A binder for the SOUL heme-binding protein of vascular plants (Tracheophyta) faced a chemically mixed site. Aromatic rings, methionines and prolines lay among charged side chains and exposed backbone, so the problem was to cover nonpolar surface without burying polar groups that had no partner.

The target sequence: MGMVLGKISVETPKYELVRKEDGFEVRDYAPRIIAEVSYDPAEMRSGRDGGFSILADYIGALGKPKNEPAQKIAMTAPVITKQSSSGGAIANAPVIESKSDGRVTMQFVLPSGLTMESIPRPMDERVRVIPLPQQKFGVLGFTGVAGDDLVKNKVELLRKNLAAAGYQVAGDYILARYNPPWTPGFLRTNEVMLPLE

The starting design, an 86-residue minibinder: GEEESAEEILEEIVRLIIEALEIISDIRDDDDEHADEDIEEIRKKIKRIKKLLKKVMNEVPPEYLYWIFIVVMQIESFLEEYDKKQ

Backbone model:
Amino acid sequence: MGMVLGKISVETPKYELVRKEDGFEVRDYAPRIIAEVSYDPAEMRSGRDGGFSILADYIGALGKPKNEPAQKIAMTAPVITKQSSSGGAIANAPVIESKSDGRVTMQFVLPSGLTMESIPRPMDERVRVIPLPQQKFGVLGFTGVAGDDLVKNKVELLRKNLAAAGYQVAGDYILARYNPPWTPGFLRTNEVMLPLE
Amino acid sequence: GEEESAEEILEEIVRLIIEALEIISDIRDDDDEHADEDIEEIRKKIKRIKKLLKKVMNEVPPEYLYWIFIVVMQIESFLEEYDKKQ
């Protein structure tokens, strides 16, 4: 489902469909660019909201963009939740990741039309612009409110299906949510995704 | 008056979003005899949403904020396209 809000759509990451089966897909996601901020929650007092404001200022969602040359940057979907990672992770903001040094990282995935050459420079030194490589994922979609138990069950099912099909998982899962949190559960589109070798 | 909680303000933001989207749907389905007046109502709702967001930005979960900003930017895009056709 590409429509987030009825007849209004938002960009989602581009991919090539490699394989479609009953119970999973394999997708080859194109390279993309992220804007990232890392911070110490103790310094920010509120932790979560400080990082969002910094990135929102960069893309111009709050007003005049804090980038050079000044350019508003569109937001993309889905919203990504990342549990842990030993390999490549796809992040649509907000992604909150605790690192070994106690810092938190938040990321916005930028529209596919931008390149490292065309991307506006962040004016805030805390913002990093990072290219993410092409990455294959095993994907399993589902409806409903993506609570912890449902997600865990879907991830386990996806792992089983990928293993039976001969794929090797390269890292921890991510949860992709394509709808606002006020959307009724039966209308929601969610995906669990496992990076593949 | 009484100071509203962040949760109450967030509920108001979501209500305003839903109301604006319903108006847009009526305009797009050609079910709206008073489109110009309803466009102005959408503008008022967006202005109110932005004002409320400034009050609670640091207290709203980031995933909620992200979706709110997506929706607001899309509504603003709709308004721009409407203005171009006038």

All structures and outcomes here were computed rather than measured, so every verdict on binding is a prediction from a modeled interface. At the start, the binder's helix 3 made most of the contacts, with additions from helix 1 and the loop before helix 3. Each mutant was made from the baseline, meaning the best design up to that point, and every swap was in the binder.

Mutant 1 was V14I/L65K/Q74D. On helix 1, V14 had rested against target W182. On helix 3, L65 had touched target F52, while Q74 lay against target I8 and hydrogen-bonded to the backbone of target S9. The combination was predicted to strengthen binding and became the baseline. All three new side chains kept the same partners, so the contacts did not explain the gain. Isoleucine may have covered the tryptophan more fully, but no swap could be credited individually.

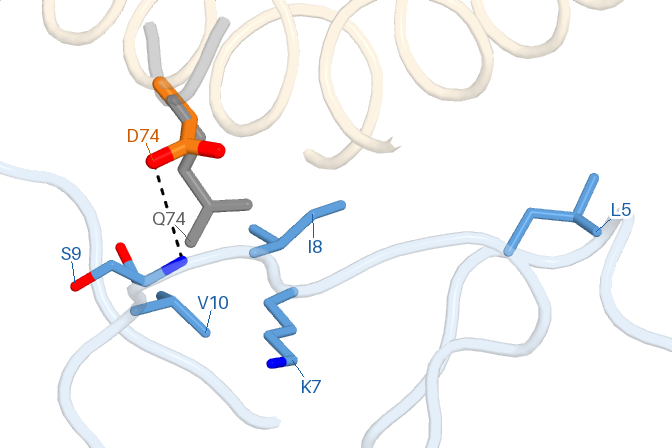
Q74D near target I8, S9 and V10, with the old side chain in gray, the new one in orange and target residues in blue. Throughout, dashed lines are the polar contacts of just the one model drawn; the discussion ignores those that don't recur across predictions.

Mutant 2 carried N58H/K65R/Y66E. Loop residue N58 had hydrogen-bonded to target S46, and K65 had leaned on target F52. On helix 3, Y66 had sat among target F52, M75, V79, P94 and F108, with a hydrogen bond to the backbone of target T76. The calculation strongly disfavored this mutant. H58 shifted to target G47 and R48, R65 only grazed target F52, and E66 retained that phenylalanine as its sole partner. Putting a carboxylate in the tyrosine's nonpolar pocket was probably costly, though the other swaps may have contributed.

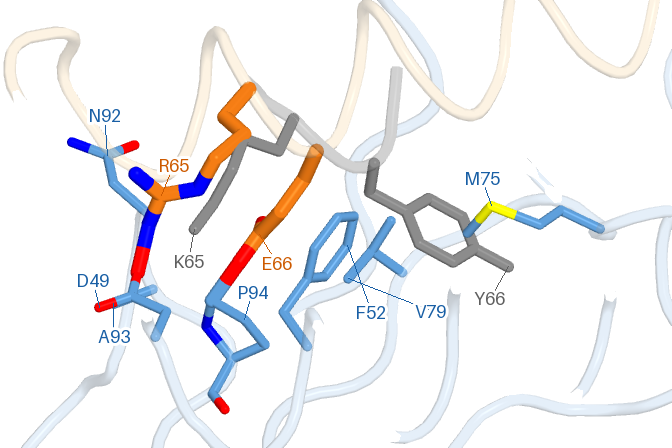
Y66E and K65R beside target F52, M75, V79 and P94.

Mutant 3 made the single swap I70Q on helix 3, where isoleucine had nestled against target V10 and M75. Predicted binding was much weaker. The binder could no longer be placed reliably on the target. A likely reason was that the glutamine amide would have to shed water between two nonpolar side chains that offered little in return.

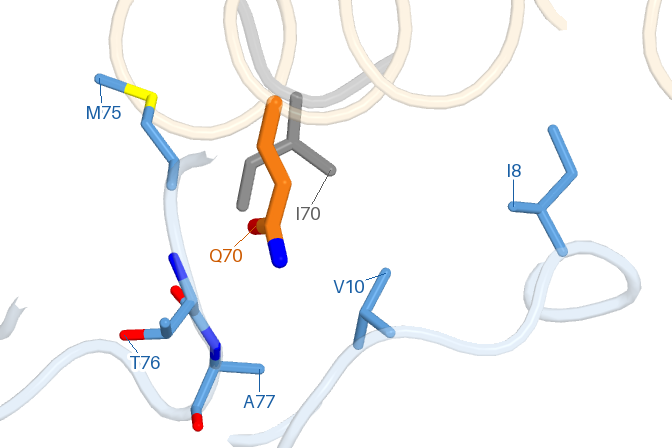
I70Q with target I8, V10 and M75.

Mutant 4 combined I14Y/E63Q/Y64K. I14 had touched target W182. Near the start of helix 3, E63 had formed a salt bridge with target R177, and Y64 had covered target P181 and W182. These swaps were computed to be unfavorable. Y14 reached target P181 as well as W182, but Q63 lost the salt bridge and K64 kept only the proline. Binder W67 and I68 also left target W182, while binder I18 and V71 met it. The lost charge pair or this repacking could have accounted for the decline.

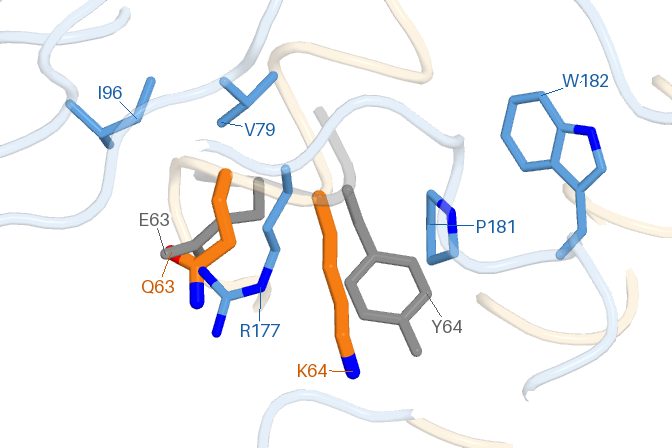
E63Q and Y64K near target R177, P181 and W182.

Mutant 5 was E63Y/F69L, both on helix 3. E63 had paired with target R177, and F69 had contacted target F52, A56, A61, L62 and M75. The pair was favored by the calculation and was carried forward. Y63 lay against target V79, R177 and P181 and hydrogen-bonded to the backbone of target N179. L69 kept all the phenylalanine's partners except target A56. The tyrosine's packing and hydrogen bond plausibly outweighed the lost salt bridge, although neither swap was tested alone.

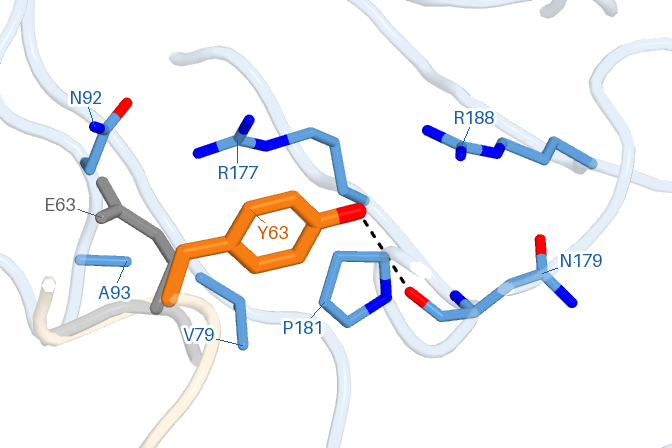
E63Y among target V79, R177, N179 and P181.

Mutant 6 introduced I14M/E22D/Y64H. I14 had touched target W182, Y64 had touched target P181, and E22 on helix 1 had no consistent partner. Predicted binding was essentially unchanged, and the baseline stayed. M14 and H64 preserved the old contacts, while D22 merely brushed target M3. Positions 14 and 64 seemed able to cover these rings with more than one kind of side chain.

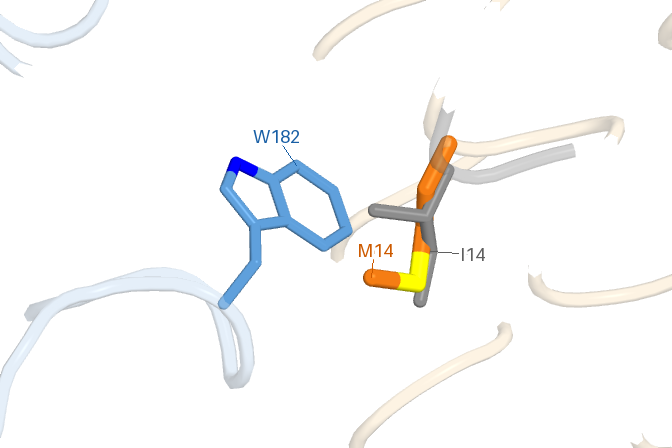
I14M next to target W182.

Mutant 7, P62W/Y63S/W67L, altered the early turns of helix 3. P62 had rested on target D49, and Y63 had spanned target V79, R177, N179 and P181. W67 had contacted target A77, V79 and the stretch from Y178 to W182, hydrogen-bonding to the backbone of target N179. The set was predicted to weaken binding greatly. W62 spread onto target F52, V79, P94 and M106, but S63 held only a hydrogen bond to target R177, and L67 reached only target V79 and N179. The added bulk at 62 apparently could not make up for removing both rings and their hydrogen bonds to the target backbone.

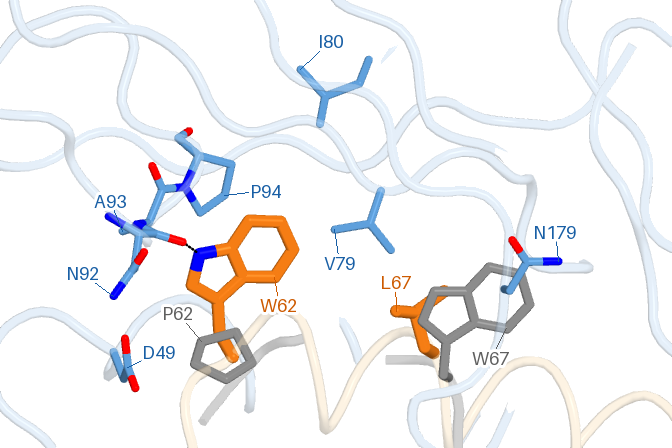
W67L and P62W with target D49, V79, P94 and N179.

Mutant 8 was K50R on helix 2, where the lysine had sat close to the like charge of target K72. The swap was computed to be favorable and joined the baseline. R50 hydrogen-bonded to the backbone of target A61. Since arginine is also positive, the benefit probably came from its longer reach and its ability to donate hydrogen bonds to a carbonyl.

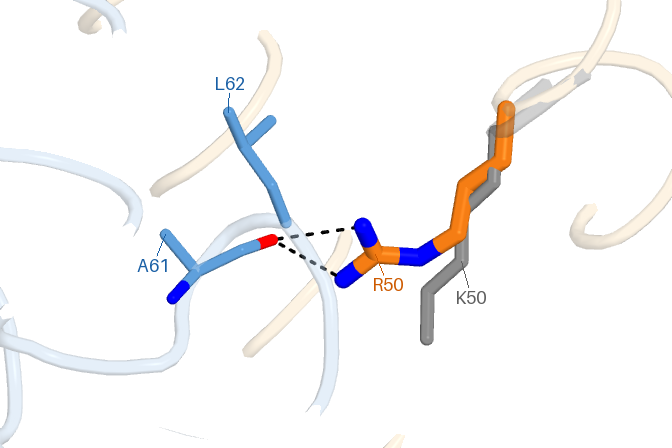
K50R beside target A61 and L62.

Mutant 9 carried I70V, at the isoleucine lying against target V10 and M75. The calculation showed no clear preference, so I70 was retained. Valine kept both partners, and elsewhere binder R28 gained a hydrogen bond to the backbone of target K7. Set beside I70Q, this suggested that nonpolar character mattered more here than one extra carbon.

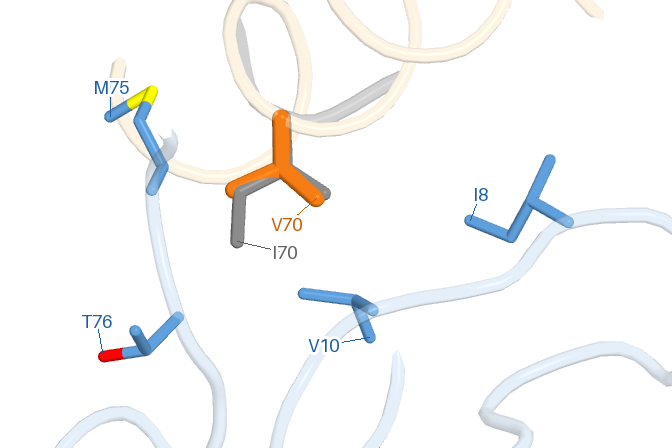
I70V near target V10 and M75.

Mutant 10 paired P61A/L69R. Binder P61, in the loop before helix 3, had only skimmed target D49, whereas L69 had fitted against target F52, L62 and M75. Predicted binding was far weaker. No dependable bound arrangement emerged, so new contacts could not be assigned. The likelier cause was arginine's charge entering a hydrophobic patch that had accepted both phenylalanine and leucine.

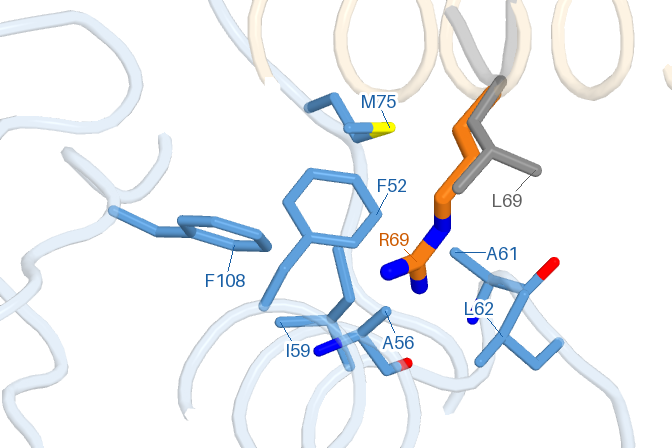
L69R, laid onto the earlier design's pose, among target F52, L62 and M75.

Mutant 11 was E22L/M57I/K65Y. E22 had lightly touched target V4, loop residue M57 had lain across target F52 and L62, and K65 had also leaned on that phenylalanine. The swaps were strongly disfavored by the calculation. L22 found no steady partner, I57 contacted target F52 and S53, and Y65 contacted target F52 and L62. Binder N58 lost its hydrogen bond to target S46, and binder P62 left target D49. A branched residue at 57 and a ring at 65 may have displaced the loop, though the contacts did not fully explain so large a drop.

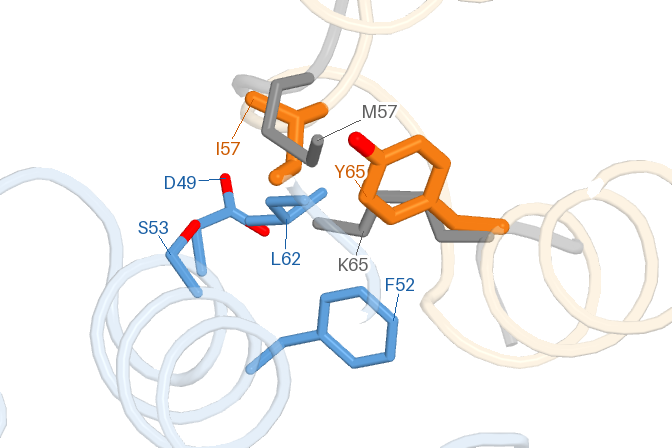
M57I and K65Y with target F52, S53 and L62.

Mutant 12 brought together I17W/Y66P/W67H. I17 on helix 1 had touched target W182, Y66 had filled the pocket around target F52 and F108, and W67 had lined the target loop from Y178 to W182. This combination was computed to be highly unfavorable. The model gave no trustworthy placement of the binder. Proline lacks a backbone NH and may have distorted helix 3 as well as emptying the pocket, but the smaller ring at 67 or the larger residue at 17 could also have been responsible.

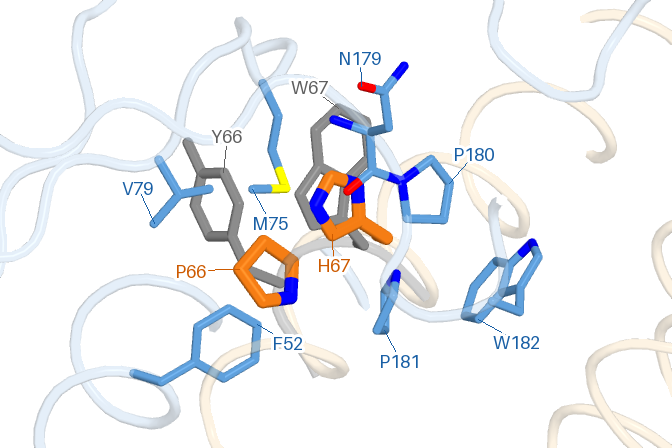
W67H and Y66P with target F52, M75, N179 and W182.

Mutant 13 made the loop swap P61N, where proline had only a glancing contact with target D49. Predicted binding stayed about level, and the baseline was kept. Asparagine touched the same residue just as lightly. The proline therefore seemed dispensable, which pointed further toward L69R as the main liability in mutant 10.

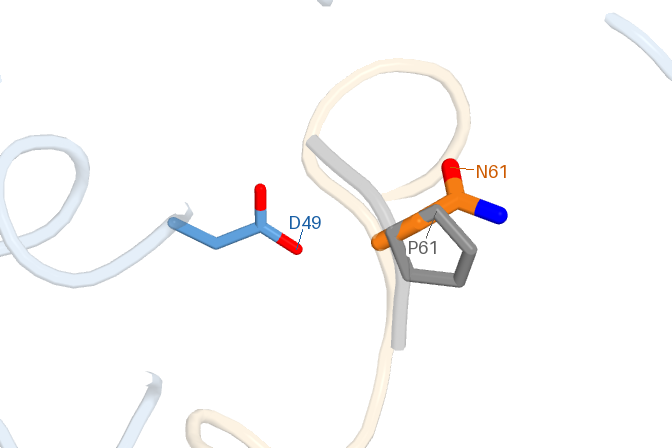
P61N next to target D49.

Mutant 14 was R28K/Y66A. R28 on helix 1 had grazed target K7, and Y66 had occupied its pocket, hydrogen-bonded to the backbone of target T76. The pair was predicted to weaken binding. K28 had no lasting contact, and A66 reached only target F52. Binder W67 also lost target W182, and binder L69 lost target M75. Alanine probably left a cavity and loosened its neighbors' packing, although an effect of R28K could not be excluded.

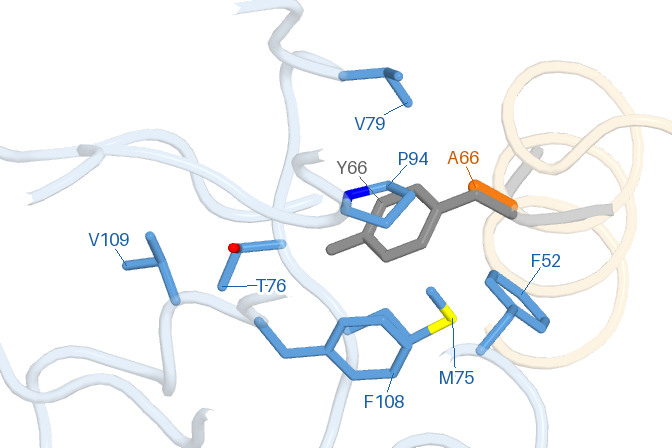
Y66A among target F52, M75, T76, V79, P94 and F108.

Mutant 15 carried Y66K alone, replacing the ring that touched target F52, M75, V79, P94 and F108. The calculation disfavored it heavily. Lysine kept the first three partners and even the hydrogen bond to the backbone of target T76, but missed target P94 and F108. Binder W67 again lost target W182. The hydrogen bond alone was evidently insufficient. Together with the glutamate and alanine mutants, this suggested that losing the ring was costly and that burying a charge of either sign added to the cost.

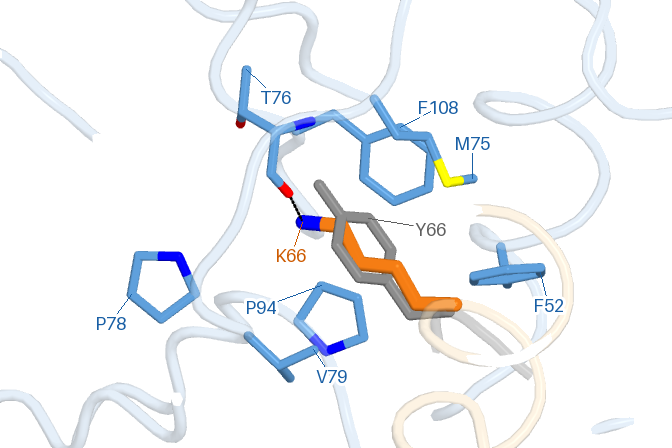
Y66K among target F52, M75, T76, V79, P94 and F108.

Mutant 16 was I24A, at a helix 1 position with no regular target contact. It was computed to be roughly neutral and was not adopted. Alanine likewise stayed clear of the target. Nearby, binder L21 met target I8, and binder R28 and D29 formed a hydrogen bond and a salt bridge with target K7, yet these additions brought no clear predicted gain.

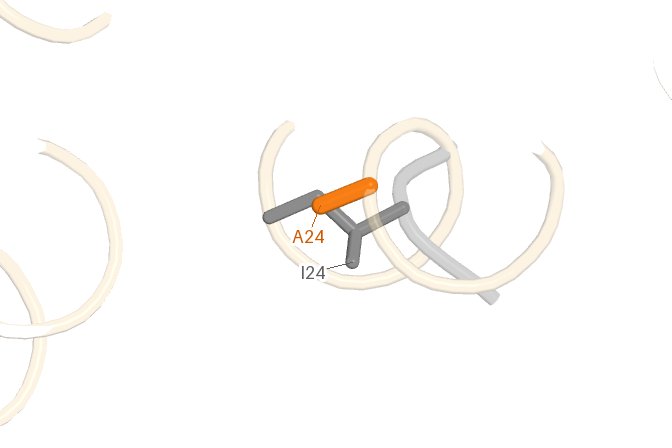
I24A, with no target residue close enough to be drawn.

The best design overall was mutant 8, carrying V14I/K50R/E63Y/L65K/F69L/Q74D relative to the start. Its predicted binding was far stronger than that of the starting design, and its interface was modeled with confidence.

Its sequence: GEEESAEEILEEIIRLIIEALEIISDIRDDDDEHADEDIEEIRKKIKRIRKLLKKVMNEVPPYYKYWILIVVMDIESFLEEYDKKQ

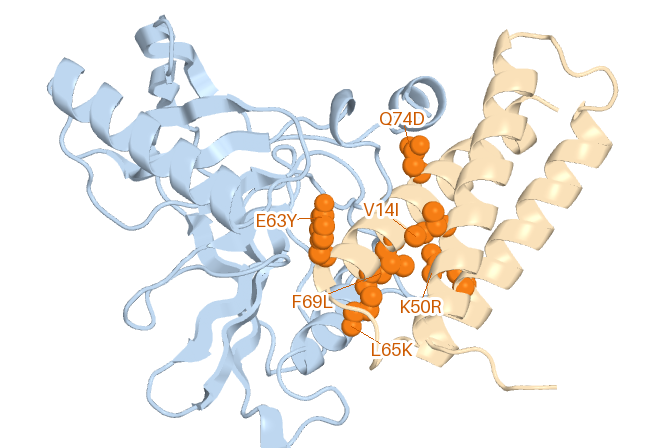
The whole final complex, with the target in pale blue, the binder in pale orange and the side chains that differ from the start as orange spheres.

Taken together, the predictions favored an interface built on helix 3. They preferred tyrosine at binder position 66, filling the pocket of target F52, M75, V79, P94 and F108 while hydrogen-bonding to the backbone of target T76. Tryptophan at 67 and tyrosine at 63 similarly combined ring packing with hydrogen bonds to the backbone of target N179, although both were changed only alongside other swaps. Position 70 suited a branched nonpolar residue, isoleucine or valine, and position 69 accepted leucine or phenylalanine. Around this core, arginine was favored over lysine at 50, and the isoleucines at binder positions 14, 17 and 68 covered target W182.

Binder positions 24 and 61 tolerated the single swaps tried. The predictions argued against lysine at 66 and glutamine at 70. With less certainty, since the swaps came in groups, they also argued against other replacements of the ring at 66, a charge at 69, smaller residues at 63 and 67, and reshaping the packing at 57 and 65 together.